# Shaping a nanobody interface with Prp

The target is the bacterial ribosomal processing cysteine protease Prp.

Target sequence: MIKVHLIKKDDQYISLEVVGHANYAEHGQDLVCAAVSAIVIGGFNAFNDSDIKSIELKEGYAFVEVDLNKGQEVLKVLEIQLKTLEESYPKYIKIK

Starting nanobody, numbered sequentially along the chain: EVQLVESGGGLVQAGGSLRLSCVASGITFYLYVMAWYRQPPGNERDWVATIFKRRTNYADSVKGRFTVSRDNAKNTLYLQMNSLEPEDTATYYCWDFLRNIWGQGTLVTVSS

Modelled complex:
């Protein structure tokens, strides 16, 4: 199962953590992993470098933290895209 | 079809240096996140370094000794390894985040 942790504070997006999107062994999971990987890469590429406080990317793990009031529209799009996947594939992805 | 091909491995004395290359064929623009992993003999594959745009991250065991870089015009990822130790002996793999594909690996052997 892919786990997504999205942190907001005072209606501001702070960070996004995605875990488990490289598990291609299970039937059905591979489609959701591919979709999540594309969403993460596309979204993370959409940030201005100056918006990113910290970022970590490795197999099955993606994390970004933004500076205050930065990167808000990108994180909003990422939230919407990942929630769209969760509605369609609740067995394979969970957003907290 | 995308392929990753590592090269530059070999036998080197402890304290020495080696530069690995990973050439990506069949792809262009979307190599924004690339990484090096290594698999020591008889062990699991370990993360070594990641590059995203101009940001780099390193495993604690290689910080200050290894440098990851890339030439996007040549679709080539590099790993400069300095002050090599016998514990760095492993097969080194490059990895593409977006496509979750691995190269075939290049063997580095560090003798004491």
């Amino acid at each position: 199962m892919i786990k997504v942790h999205l942190i907001k504070k005072d209606d501001q997006y702070i960070s996004l953590e995605v875990v488990g999107h490289a598990n291609y062994a299970e039937h059905g999971q591979d489609l959701v992993c591919a979709a999540v990987s594309a969403i993460v890469i596309g979204g993370f590429n959409a940030f201005n470098d100056s918006d990113i406080k910290s970022i970590e990317l490795k197999e099955g793990y993606a994390f970004v933290e933004v500076d205050l009031n930065k990167g808000q529209e990108v994180l909003k799009v990422l939230e919407i895209q990942l929630k769209t996947l969760e509605e369609s594939y609740p067995k394979y992805i969970k957003i907290k | 079809e995308v392929q990753l091909v590592e090269s530059g491995g070999g036998l080197v004395q402890a304290g020495g240096s080696l530069r690995l290359s990973c050439v990506a064929s069949g792809i262009t623009f979307y190599l924004y996140v690339m990484a090096w992993y290594r698999q020591p003999p008889g062990n699991e594959r370990d993360w070594v370094a990641t590059i995203f745009k101009r940001r780099t991250n390193y495993a604690d065991s290689v910080k200050g000794r290894f440098t990851v870089s890339r030439d996007n015009a040549k679709n080539t990822l590099y790993l400069q390894m300095n002050s090599l130790e016998p514990e760095d002996t492993a097969t080194y793999y490059c990895w593409d985040f977006l496509r979750n594909i691995w190269g075939q690996g290049t063997l580095v052997t560090v003798s004491s």

All structures and effects on binding described here come from a prediction model, not from laboratory measurements.

## CDR2 and the target strand

The first candidate carries N57Q in the binder's CDR2, and its predicted binding is improved. The original asparagine only grazes target I55 and E56. Glutamine packs against target I55 and hydrogen-bonds to the backbone of target I55 and L57, probably because its extra methylene brings the amide within reach of the strand. This candidate becomes the baseline, the design on which further mutations are made and judged.

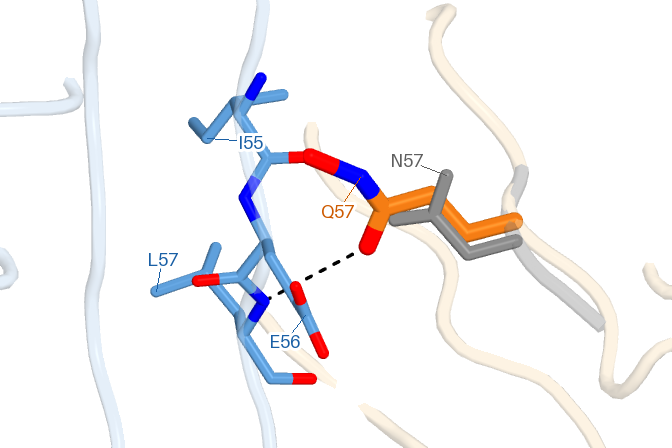
N57Q beside target I55, E56 and L57, with the old side chain in gray, the new one in orange and target residues in blue. Each close-up shows one of several predicted models, with close polar atoms joined by dashes; the description keeps to bonds found in a majority of the models.

Q57F+N100I ranks lower than the baseline. Phenylalanine still rests on target I55, but its ring cannot make glutamine's hydrogen bonds, a plausible cost. In CDR3, binder position 100 moves from target Y24 to A34, and binder W95 loses target K58 and E59, so either mutation could be responsible.

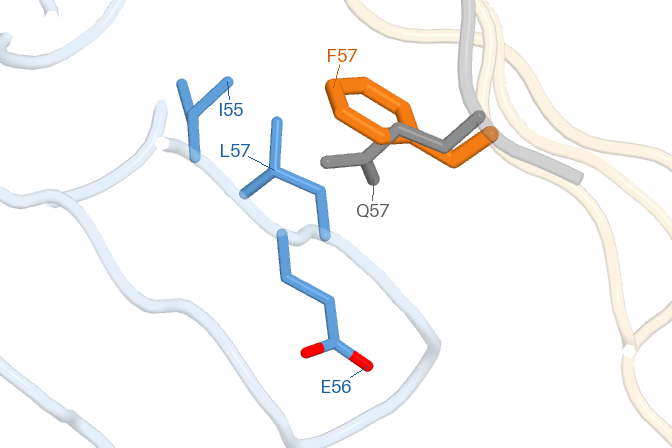
Q57F next to target I55, E56 and L57.

## The hydrophobic surface under CDR2 and CDR3

With F52I+F97Y+L98R, predicted affinity is far lower. In the baseline, binder F52 in CDR2 spans target F44, N45, I55 and L57, while binder F97 and L98 in CDR3 cover helix residues including target A38, V40 and I41. The candidate cannot be placed reliably on the target, so there are no new contacts to interpret. Losing a ring or bringing polar groups to this largely nonpolar surface may be the problem.

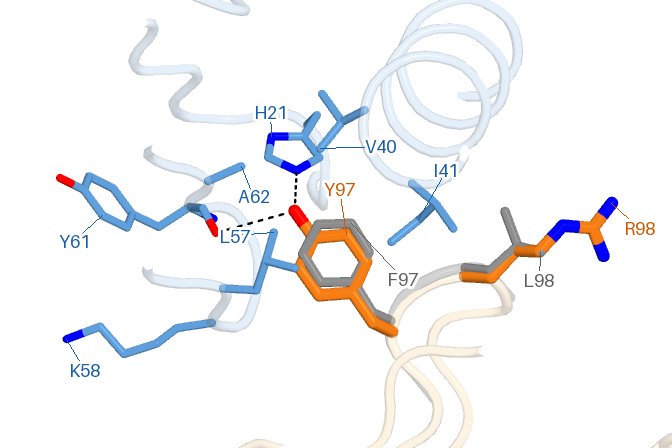
F97Y+L98R with target residues including H21, V40, I41 and L57.

T50I+F52Y+R55L, all in CDR2, also ranks far lower. Isoleucine lacks the hydroxyl of binder T50, which bonds to the backbone of target L57, and leucine cannot copy the bonds from binder R55 to the backbone of target D49 and I52. Tyrosine adds a hydroxyl to a well-packed ring. No dependable arrangement of the complex emerges, so these remain possible causes only.

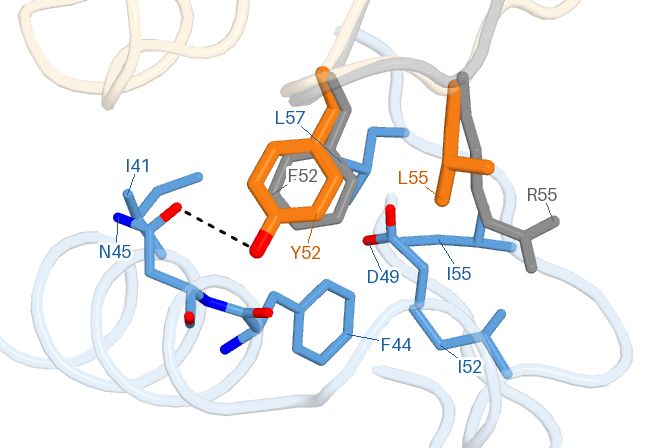
F52Y+R55L near target F44, N45, D49 and I52.

Predicted binding is greatly reduced by F52N+W95F+N100M. The mutations replace the binder's F52 ring with a small amide, shrink the side chain lying on target K58 and E59, and remove the amide beside target Y24. Again the modelled complex is too uncertain to read. All three such candidates replace F52, which suggests that it matters, although none changes it alone.

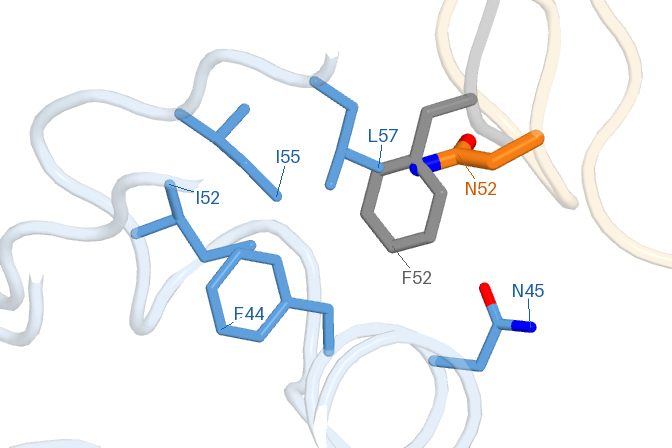
F52N among target F44, N45, I55 and L57.

## Contacts along the target helix and the adjoining loop

The candidate Y32L+R55S+L98P ranks far below the baseline. In CDR1, binder Y32 lies against target N45, whereas leucine finds no lasting partner. Serine at binder position 55 gives up the backbone bonds to target D49 and I52. Proline shifts the contact of binder position 98 from target A38 to I41, and its rigidity may reshape CDR3, since binder F97 and N100 also lose packing.

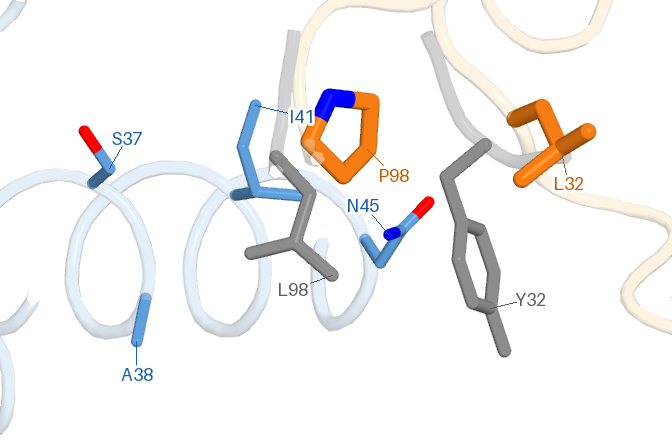
Y32L+L98P alongside target S37, A38, I41 and N45.

K53Y+N100T lowers predicted affinity. Binder K53 in CDR2 hydrogen-bonds to the backbone of target N45 and F47, where the helix gives way to a loop, but tyrosine keeps only the packing on N45. Neighboring binder F52 also loses target F44 and N45. Exposed carbonyls at a helix end generally welcome a positive donor, which may explain the result, although binder position 100 also changes partners, from target Y24 to A22.

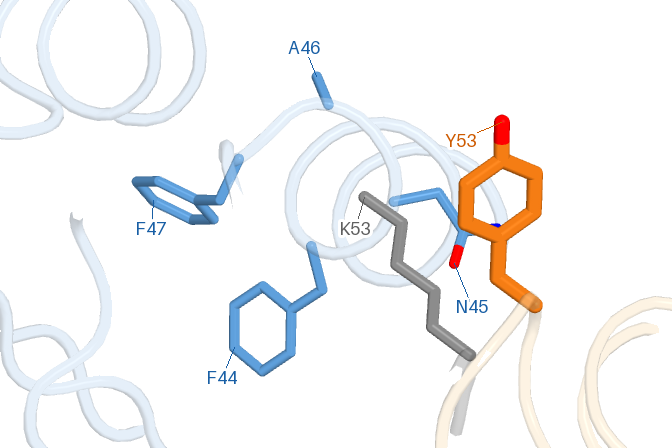
K53Y beside target F44, N45, A46 and F47.

For R55E+F97Y, predicted binding is reduced. The new tyrosine keeps target I41 and L57 and adds hydrogen bonds to target H21 and the backbone of target Y61. Glutamate, however, loses arginine's backbone bonds and brings a negative charge near target D49. That loss may outweigh the gains, but the tyrosine's separate effect is unknown.

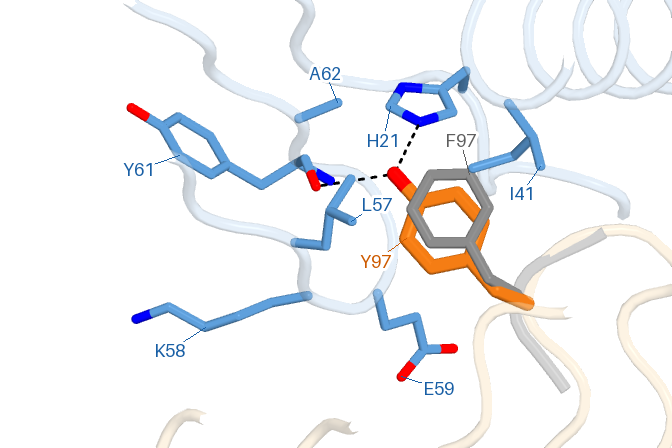
F97Y with target H21, I41, L57, K58 and Y61.

K53Y+R55K+N100S ranks much lower. Binder Y53 only brushes target N45, and binder K55 makes glancing contact with target D49, I52 and I55, so both positions lose their backbone bonds. Serine at binder position 100 still meets target Y24, which points toward CDR2 as the likelier cause. Lysine preserves arginine's charge here without reproducing its contacts.

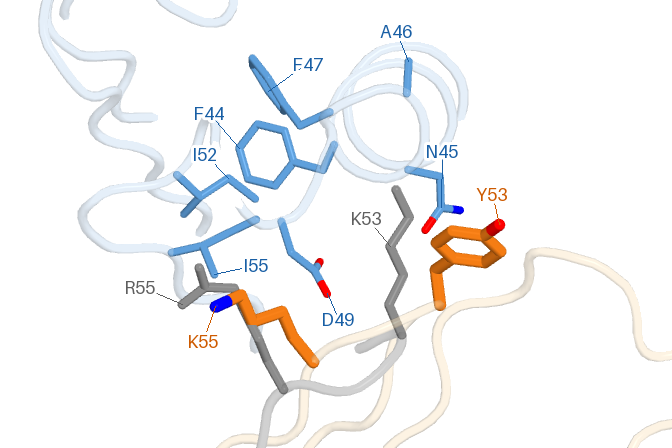
K53Y+R55K near target N45, F47, D49 and I52.

Predicted affinity is far lower with F52Q+L98P. Glutamine retains much of the ring's packing and adds a hydrogen bond to target N45, but it loses target I55. The backbone bonds of binder R55 move from target D49 and I52 to F44 and F47, while proline again trades target A38 for I41. A polar group in a hydrophobic site and a constrained CDR3 could both contribute.

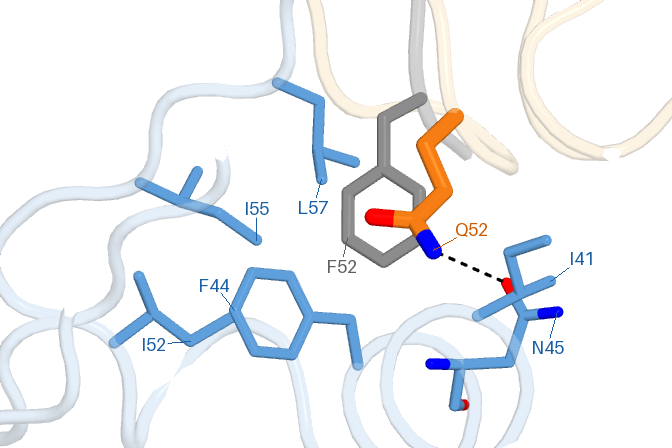
F52Q surrounded by target F44, N45, I55 and L57.

F52L+R55S sharply reduces predicted binding. Leucine holds target F44 and N45 on the helix but no longer reaches I55 and L57 on the strand. Serine scarcely meets target D49, and binder K53 loses its bond to target F47. Hydrophobic character alone may be insufficient at binder position 52, though the loss of R55 clouds that inference.

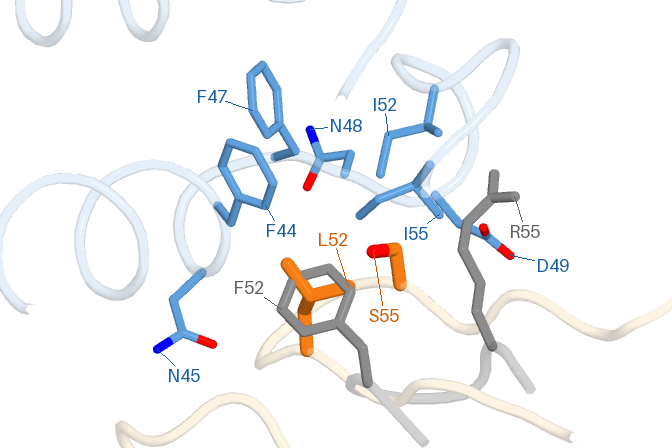
F52L+R55S with target F44, N45, D49 and I55.

## The flanks around target E59 and D49

The single mutation W95Q, in CDR3, ranks lower. Tryptophan lies against target K58 and E59, whereas glutamine makes no persistent contact. Binder Y37 gains packing on target E59, but binder F97 loses target H21, V40 and L57. Here the cost belongs to one mutation, and the broad indole ring appears both to cover the target and to help position CDR3.

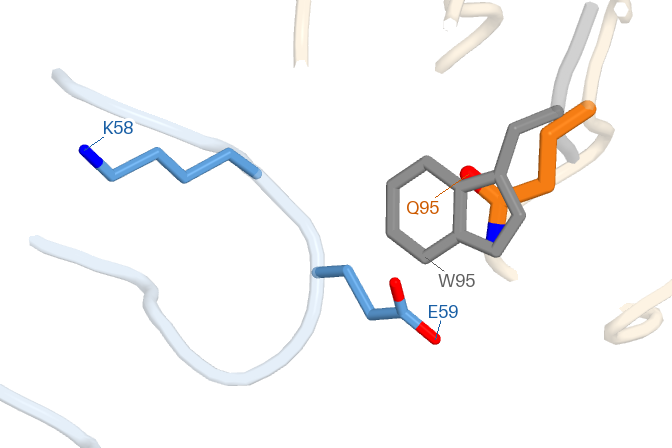
W95Q opposite target K58 and E59.

With K53R+R55F, predicted affinity is higher. Binder R53 keeps the backbone bonds to target N45 and F47, adds another to F44 and forms a salt bridge with target D49. Binder F55 exchanges hydrogen bonding for packing across target D49, I52 and I55. The pair seems to divide the work, with guanidinium serving the polar groups and the ring covering the isoleucines, but neither mutation is tested alone. Both join Q57 in the new baseline.

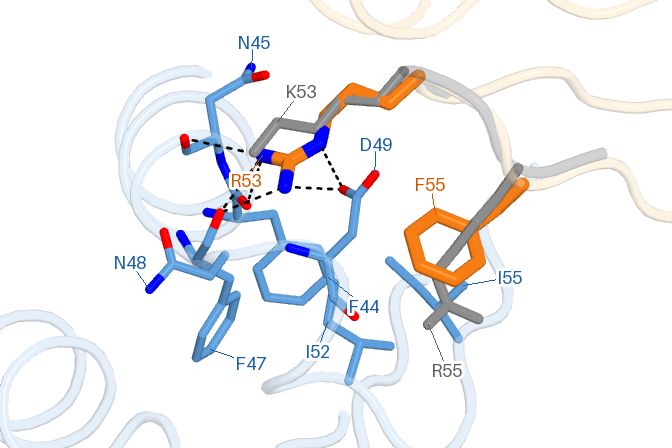
K53R+R55F beside target F44, N45, F47, D49, I52 and I55.

## CDR1 and CDR3 around target I41

R53N+F97A ranks far below this baseline. Asparagine hydrogen-bonds to target D49 but loses the salt bridge and the backbone bonds. Binder F97 covers target H21, S37, V40, I41 and L57, whereas alanine merely skims I41, and binder L98 loses target A38. The drop probably reflects weakening a polar anchor and a hydrophobic contact together.

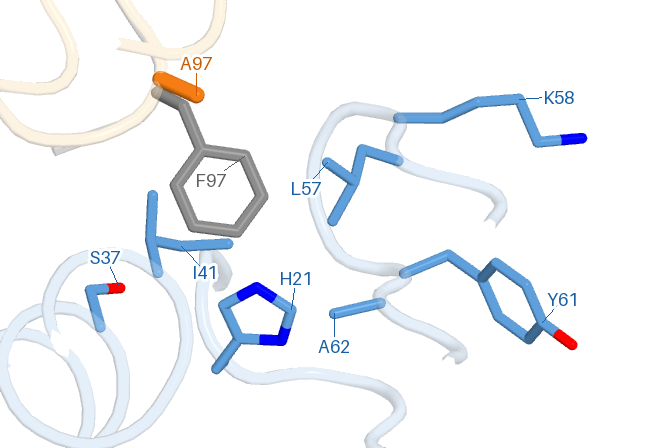
F97A with target H21, S37, I41 and L57.

V33W+F97S leaves predicted binding essentially unchanged. Serine, like alanine, hardly reaches target I41. In CDR1, however, tryptophan keeps valine's contacts with target I41 and L57 and extends to V40 and F44. This suggests that bulk from one loop can make up for bulk removed from another. The baseline stays as it is.

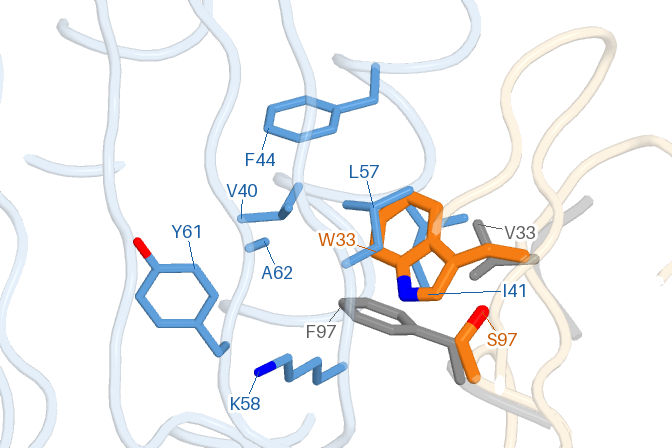
V33W+F97S near target V40, I41, F44 and L57.

T28S+Y30R+F97M ranks higher and becomes the baseline. Binder positions 28 and 30, in CDR1, have no stable target contact before or after. Methionine keeps target I41 and L57 but gives up H21, S37 and V40, and binder L98 loses target A38. A flexible nonpolar chain may fit comfortably here, but the contacts do not explain the improvement, and no single mutation can be credited.

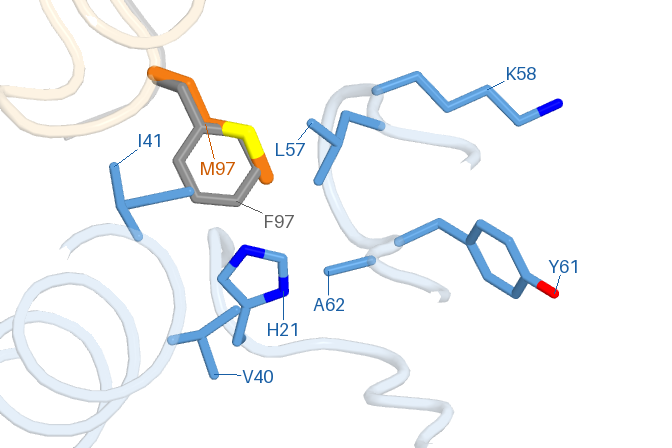
F97M among target H21, V40, I41 and L57.

## The interface as a whole

The best design carries T28S+Y30R+K53R+R55F+N57Q+F97M. Its predicted affinity is far higher than that of the starting nanobody, and its interface is modelled with confidence.

Final sequence: EVQLVESGGGLVQAGGSLRLSCVASGISFRLYVMAWYRQPPGNERDWVATIFRRFTQYADSVKGRFTVSRDNAKNTLYLQMNSLEPEDTATYYCWDMLRNIWGQGTLVTVSS

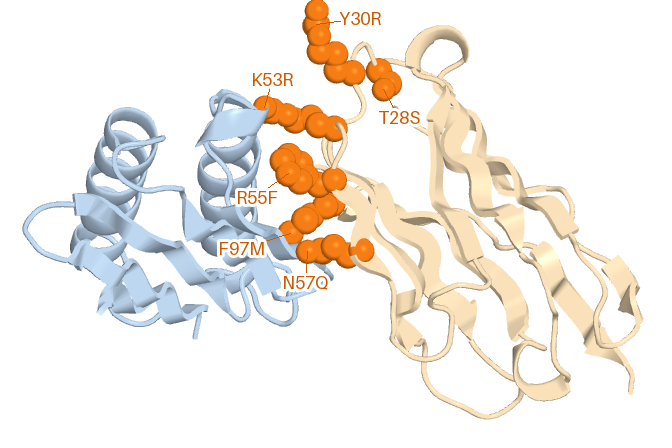
The final complex, with the target in pale blue, the binder in pale orange and side chains that differ from the start as orange spheres.

The predictions favor a binder that covers the nonpolar surface formed by target I41, F44, I55 and L57. Binder F52 bridges helix and strand, and every candidate replacing it ranks far lower, though always with other mutations present. Binder positions 33 and 97 appear to need hydrophobic bulk between them, supplied in the best design by valine and methionine. Tryptophan is favored at binder position 95, against target K58 and E59.

Around this core, the predictions favor hydrogen bonds to the target backbone: binder T50 and Q57 at target L57, framework Y37 at target E59, and binder R53 at the end of the helix. That arginine also pairs with target D49, while binder F55 covers target I52 and I55.

The changes to avoid, judging mostly from combined mutations, are tyrosine or asparagine at binder position 53, serine or glutamate at 55, phenylalanine at 57, glutamine at 95, proline at 98, and a small residue at 97 without added bulk nearby.